Student: What is the target, and where does the nanobody sit?

Tutor: It is a transcription initiation protein from Microbacteriaceae, possibly just one domain of it. The site spans helices, strands and adjoining loops. Every structure and outcome here is computed, and none is measured.

Student: The target sequence is: MTHYLISFPSEAMVLSEEDFAIVVDTSHDVVREMRDAGVLVFAGGIDEGTPPVRVGADNAVSTGTYPQTVGLTGGFTVIDVATREEAVQWAARVAAGCRCTQELRAFHPDDLSRP

The starting nanobody is: QVQLVESGGGSVQAGGSLRLSCAASGNTSSILRYGWFRQAPGKEREGVAALLPVNEKAYYADSVKGRFTVSLDNAKNTVYLQMNSLKPEDTALYYCAALVNEPDEDEDFAFFALYWGQGTQVTVSA

Structure prediction before any mutation:
Amino acid sequence: MTHYLISFPSEAMVLSEEDFAIVVDTSHDVVREMRDAGVLVFAGGIDEGTPPVRVGADNAVSTGTYPQTVGLTGGFTVIDVATREEAVQWAARVAAGCRCTQELRAFHPDDLSRP
Amino acid sequence: QVQLVESGGGSVQAGGSLRLSCAASGNTSSILRYGWFRQAPGKEREGVAALLPVNEKAYYADSVKGRFTVSLDNAKNTVYLQMNSLKPEDTALYYCAALVNEPDEDEDFAFFALYWGQGTQVTVSA
């Protein structure tokens, strides 16, 4: 069993007029499908109204991101599945539901991060 | 939460122009897309125009391309629909909509919420 990250940046979401009206329902449907299949760990959007900060080990807080992560916006889904093939199939269903191509990344196994 | 308030509707003769406004308030930084929709009597609601706030890229229905322009004033959080060369077929109730990157109140881990204004009437006489 491996955790996979399924994500898209906000800029990637280009919707037709028809899709605009229905994407809330279709995206919620795919999240419910993942929940009902028992594979969903988390799904959520970045709160883009709260600016990101960098936090140092001394609790120092500075505004902004690393340059490489300025695009960490949009939506994130974490699933727990047995194979990469299953993860790809779920990512495709998320892409259909959100009307937006999804990036797929695997996490290394880590028993400390499991409930 | 996002609130949307439309204004600028009214009556105009064919060939005329109107500018609709949609003032957004609340969690406006999380708005993924603004949309303009319209519903004519006896017809289904249809999309007219959309705008992505991140880069201000605009999209239009074929029926309004070249006549309507959508734009955003970031300082006022206000999206506009400039409607030129109006035809009687453009008569409808016009709605502003916002697709927002925030959880649905009814779901713990949903991505999107959709907000609608109350609508503003546009009437184009022959």
């Amino acid at each position: 069993m491996t955790h996979y990250l399924i994500s898209f940046p906000s800029e990637a979401m280009v919707l037709s007029e028809e899709d605009f009206a229905i994407v809330v329902d279709t995206s919620h449907d795919v999240v419910r499908e993942m929940r009902d299949a028992g594979v969903l760990v988390f799904a959520g959007g970045i709160d883009e109204g709260t600016p990101p900060v960098r936090v140092g080990a001394d609790n120092a807080v500075s505004t902004g991101t690393y340059p490489q992560t300025v695009g960490l916006t949009g939506g994130f889904t974490v699933i727990d599945v047995a194979t990469r093939e299953e993860a790809v199939q779920w990512a495709a269903r998320v892409a259909a539901g959100c009307r937006c191509t999804q990036e797929l990344r695997a996490f290394h196994p880590d028993d400390l991060s499991r409930p | 939460q996002v609130q949307l308030v439309e204004s600028g509707g009214g009556s105009v003769q064919a060939g005329g122009s109107l500018r609709l406004s949609c003032a957004a308030s609340g969690n406006t930084s999380s708005i993924l897309r603004y949309g303009w929709f319209r519903q004519a009597p006896g017809k289904e609601r249809e999309g007219v125009a959309a705008l992505l706030p991140v880069n201000e890229k605009a999209y239009y229905a074929d029926s309004v391309k070249g006549r309507f322009t959508v734009s955003l004033d970031n300082a006022k959080n206000t999206v506009y629909l400039q409607m030129n060369s109006l035809k009687p077929e453009d008569t409808a109730l016009y709605y502003c909509a916002a697709l927002v990157n925030e959880p649905d109140e009814d779901e713990d881990f949903a991505f999107f919420a959709l907000y609608w204004g109350q609508g503003t009437q546009v009437t184009v006489s022959a």

Numbering runs sequentially along each chain. The first trial makes S30A, L99M and F112R in the binder. In CDR1, S30 hydrogen-bonds to the backbone of target G49. In CDR3, L99 touches target F20 and V23, while F112 lies against F8, M13, V24 and S27. What happens?

Tutor: Computed binding goes down, and no reliable pose emerges. Burying arginine among largely nonpolar residues is a plausible cause, though the three effects cannot be separated.

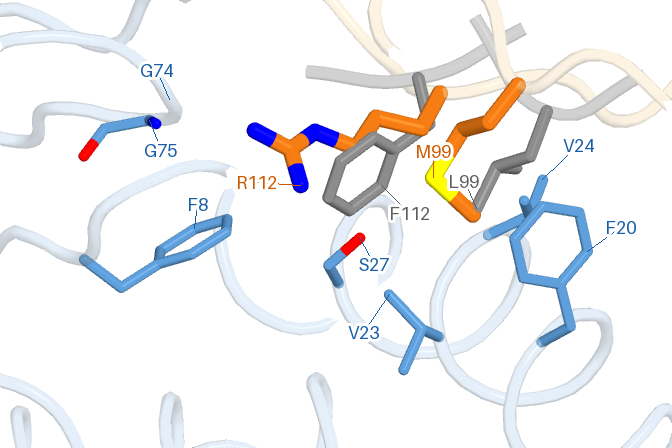
Binder F112R and L99M near target F8, F20 and V23, with old side chains gray, new ones orange and target residues blue. Dashes in these pictures mark polar contacts in a single prediction; a bond that most other predictions lack is treated as absent in the text.

Student: What about G35Y, L99R and D104E? G35 in CDR1 grazes target F20, L99 rests on it, and D104 in CDR3 meets target H28.

Tutor: The combination is predicted to be damaging, so the start remains our baseline, the best design so far. The variant's placement is uncertain, but bulk and charge may suit target F20 poorly.

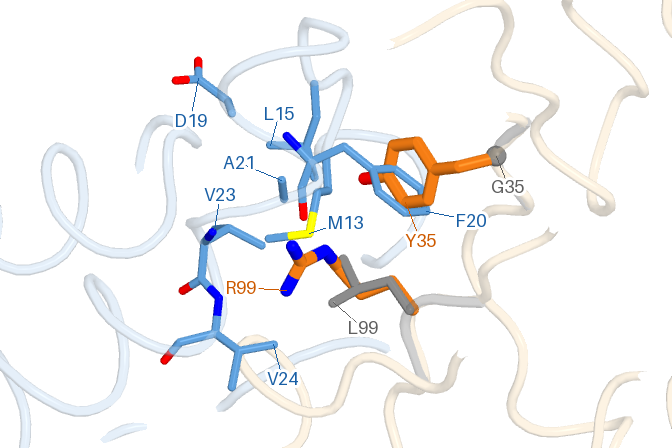
Binder L99R and G35Y, overlaid on the baseline pose near target F20 and V23.

Student: In CDR3, N101 hydrogen-bonds to target E48 and the backbones of I46 and G74. How does N101S fare?

Tutor: Predicted binding is essentially unchanged, and the baseline stays. The shorter serine keeps only the bond to target I46, suggesting the others add little.

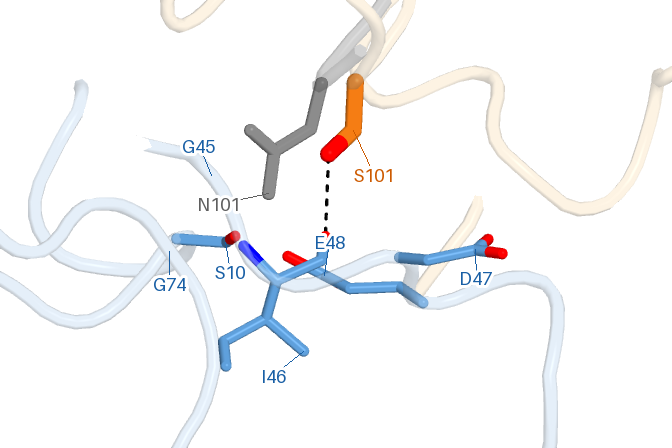
Binder N101S near target I46, E48 and G74.

Student: And G35K alone, at the glycine skimming target F20?

Tutor: It is predicted to be harmful. No dependable pose results; a long, charged side chain probably fits badly beside that ring.

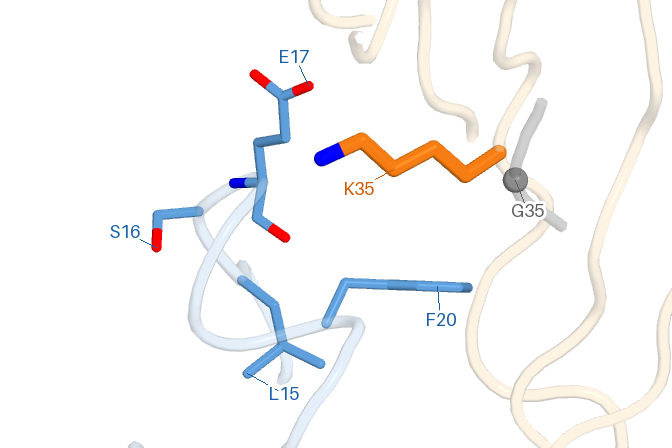
Binder G35K near target L15, E17 and F20.

Student: Take G35V, D104P and F111L. The first two sit by target F20 and H28, while F111 in CDR3 nestles among target V31, A43, G44, G75, F76 and C98.

Tutor: Predicted binding is reduced, with no trustworthy arrangement. Leucine might underfill the pocket, but valine could also crowd the interface, or proline distort the loop.

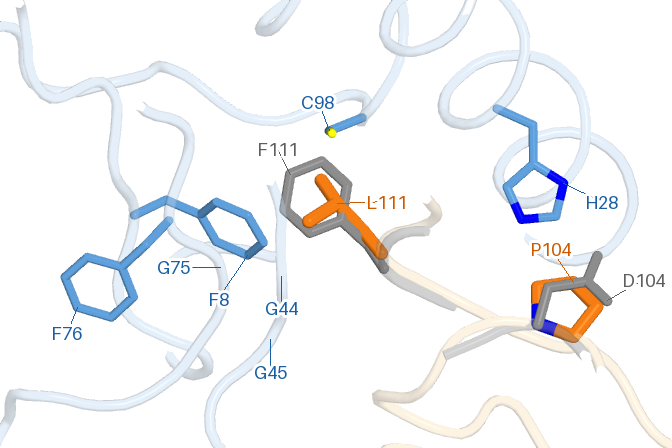
Binder F111L and D104P near target H28, F76 and C98.

Student: What of L32Y, F111H and F112P? L32 in CDR1 brushes target S10 and E48. The phenylalanines occupy their nonpolar patches, with the F112 backbone bonding to target H28.

Tutor: Together they are predicted to be damaging. The pose is unresolved, though losing two hydrophobic rings seems costly, and proline constrains the backbone.

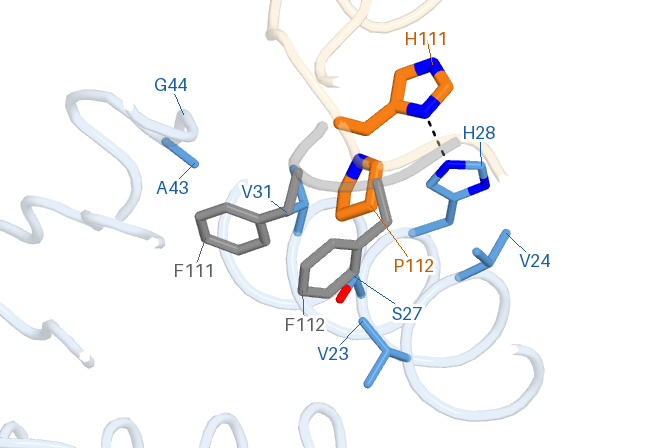
Binder F111H and F112P near target V23, H28 and V31.

Student: F109 in CDR3 leans on target V31, R35 and L40. What does F109W do?

Tutor: It is predicted to be tolerated, without displacing the baseline. Tryptophan instead contacts target A43 and G44 and hydrogen-bonds to the A43 backbone, apparently an even trade.

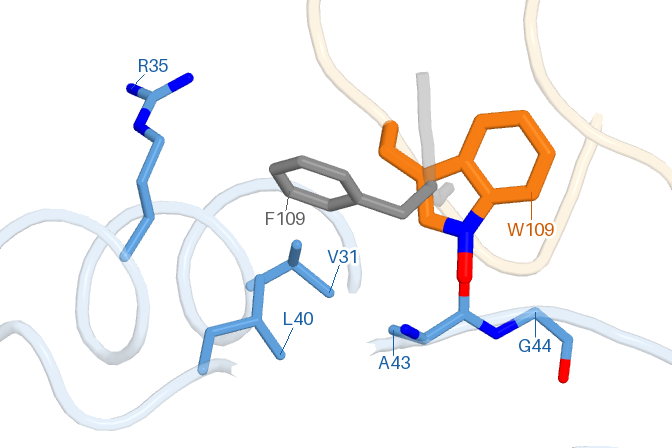
Binder F109W near target V31, R35, A43 and G44.

Student: And L52N, where the CDR2 leucine has no consistent target contact?

Tutor: Computed binding goes up, and L52N joins the baseline. Asparagine lightly touches target E11 and M13, while binder F112 gains contact with target V23. A polar residue may suit this spot better, though such faint contacts explain little.

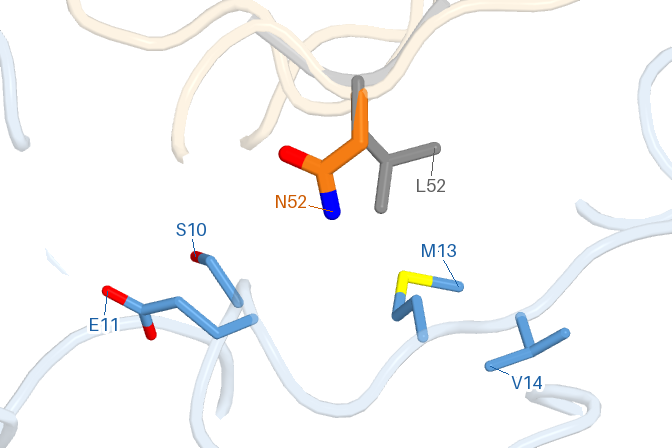
Binder L52N near target E11 and M13.

Student: Binder F112 now touches target F8, M13, V23, V24, S27 and C98. How about F112W?

Tutor: That substitution is predicted to be harmful. Tryptophan keeps the same partners, but binder L32, V54 and N101 lose contacts with target S10, E11 and G74, respectively. The larger ring may nudge the rest of the nanobody out of position.

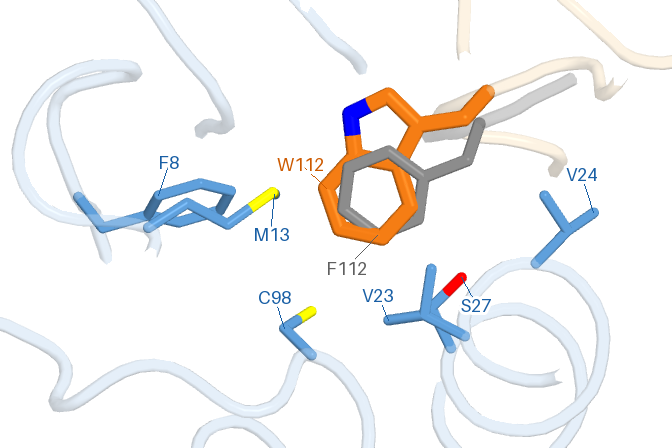
Binder F112W near target F8, M13, V23 and C98.

Student: Consider R33Y, N52L and F109Y. R33 in CDR1 touches target L15 and F20 and bonds to the L15 backbone. N52 grazes target E11 and M13, and F109 meets target V31, R35 and L40.

Tutor: Computed binding drops, and the complex cannot be placed reliably. Undoing L52N probably contributes; neither tyrosine can be judged separately.

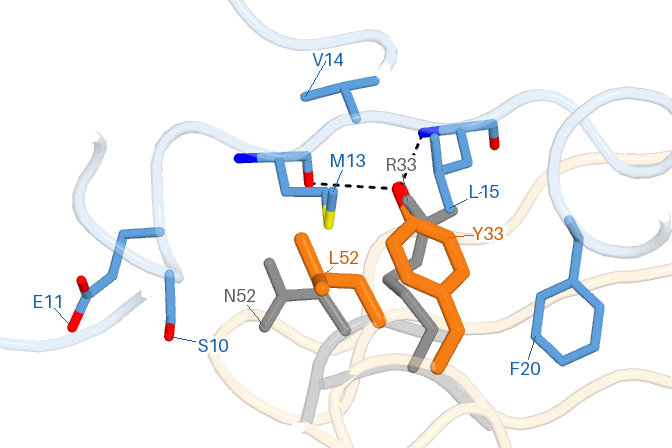
Binder R33Y and N52L near target M13, L15 and F20.

Student: What follows from D104N, at the aspartate resting against target H28?

Tutor: It is predicted to be harmless, but is not carried forward. Asparagine has no lasting target contact, and binder V54 and L114 lose touch with target E11 and A21. The aspartate's charge therefore seems dispensable.

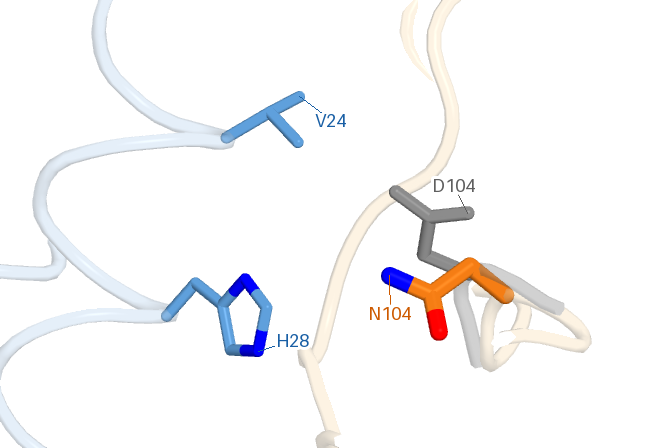
Binder D104N near target V24 and H28.

Student: In this baseline, S30 hydrogen-bonds to the backbones of target E48 and G49. What about S30Y?

Tutor: Predicted binding is reduced, leaving no credible pose. Tyrosine may be too long to reproduce serine's close approach to that loop.

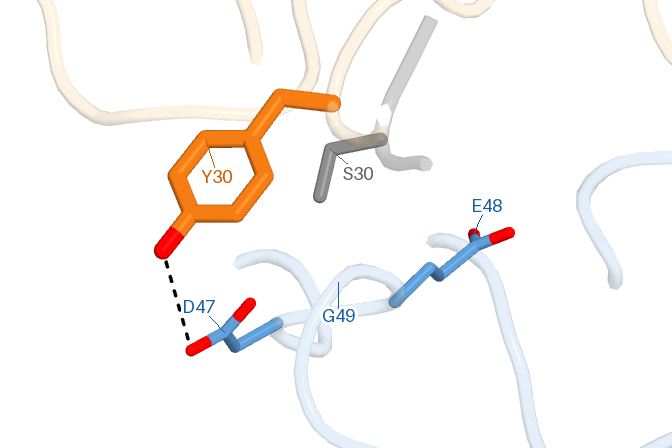
Binder S30Y near target D47, E48 and G49.

Student: Next are R33A, K57E and A110G. R33 engages target L15 and F20, K57 in CDR2 has no regular partner, and A110 in CDR3 touches target H28.

Tutor: Predicted binding is greatly improved, and all three enter the baseline. A33 still touches target F20, E57 meets target V14, and G110 skims target H28 and A43 through G45. Binder N52 gains a bond to the target's M13 backbone, and Y59 reaches target S16, although contacts with target V24 and A21 lapse. Removing arginine may let CDR2 settle closer, and glycine may relax CDR3, but no single substitution can take the credit.

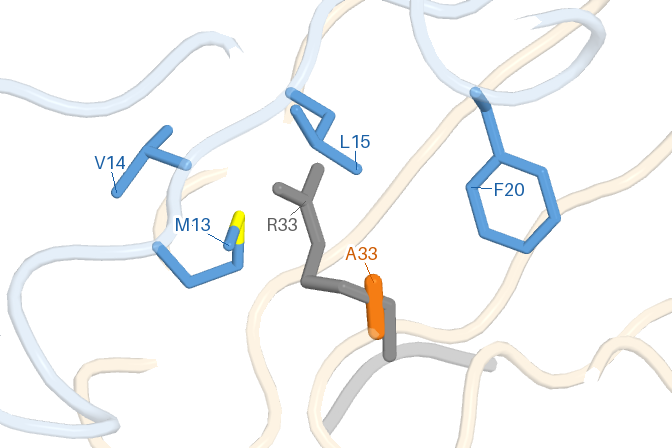
Binder R33A near target L15 and F20.

Student: How do L32N, G35F and N55P fare? L32 rests on target S10, G35 grazes target F20, and N55 in CDR2 brushes target E11 and V14.

Tutor: They are predicted to be severely damaging, with no convincing pose. Every variant replacing G35 has fared worse, hinting at limited room, though the lost leucine or new proline could also matter.

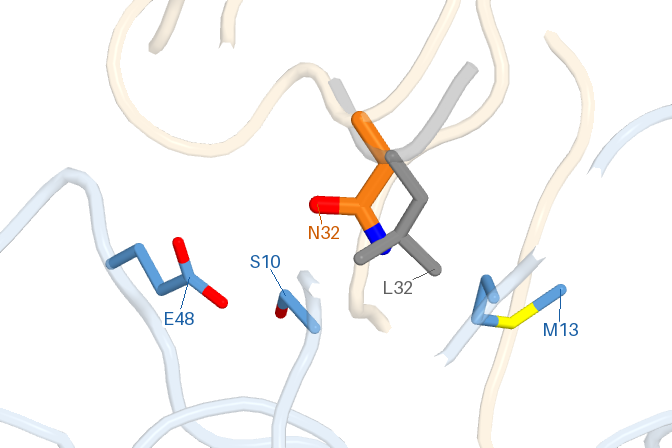
Binder L32N near target S10, M13 and E48.

Student: And S30Y, E57M and E107Y? S30 now just skims target D47 through G49, and E57 touches target V14. E107 in CDR3 contacts target H28 and forms a salt bridge with R32.

Tutor: Computed binding goes down. Y30 hydrogen-bonds to target D47, so tyrosine can fit here, and Y107 bonds to target D25 while touching V24 and H28. However, the salt bridge disappears and M57 scarcely reaches target V14. Those losses may outweigh the new contacts.

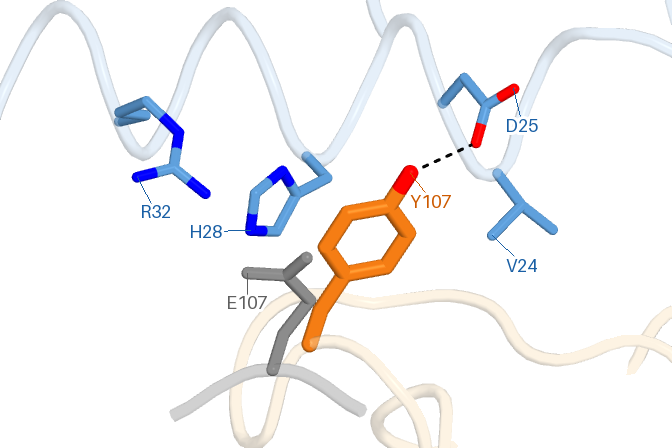
Binder E107Y near target D25, H28 and R32.

Student: V54 in CDR2 lies against target E11. What does V54S bring?

Tutor: It is predicted to be advantageous and is kept. Serine retains that contact and hydrogen-bonds to the backbones of target E11 and M13. Binder N52 shifts its backbone partner from target M13 to L15, and L114 gains contact with target V24. A small hydroxyl probably satisfies exposed backbone groups that valine cannot.

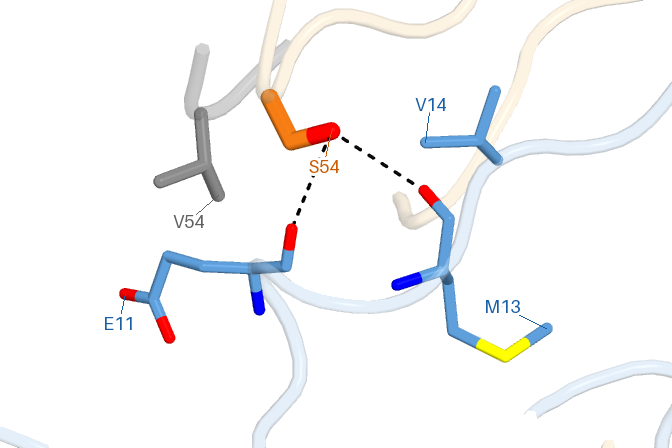
Binder V54S near target E11, M13 and V14.

Student: Which design comes out best overall?

Tutor: The one carrying R33A, L52N, V54S, K57E and A110G. Its predicted binding is far better than the start's, and its interface is modelled with confidence. Its sequence is: QVQLVESGGGSVQAGGSLRLSCAASGNTSSILAYGWFRQAPGKEREGVAALNPSNEEAYYADSVKGRFTVSLDNAKNTVYLQMNSLKPEDTALYYCAALVNEPDEDEDFGFFALYWGQGTQVTVSA

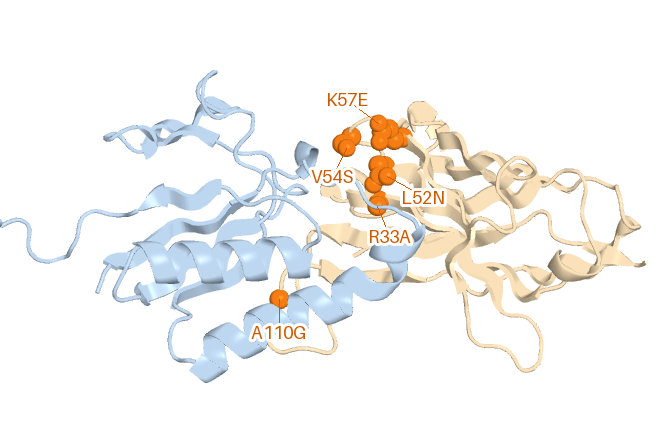
The whole final complex, with the target pale blue, the binder pale orange and side chains that differ from the start as orange spheres.

Student: So what does this target want from a binder?

Tutor: The predictions favor a hydrophobic core in CDR3: F111 against target V31 and F76, F112 against target F8 and M13, and L99 and L114 around target F20. In CDR2, they favor compact polar side chains, N52 and S54, bonding to the target backbone between E11 and L15. Binder A33, E57 and G110 are supported as a group, and E107's salt bridge to target R32 looks worth keeping.

Binder positions 101, 104 and 109 allow some variation. The predictions argue against enlarging G35 or F112 and against tyrosine at 30. Less certainly, since those substitutions come in combinations, they also disfavor putting charge or proline into the hydrophobic core.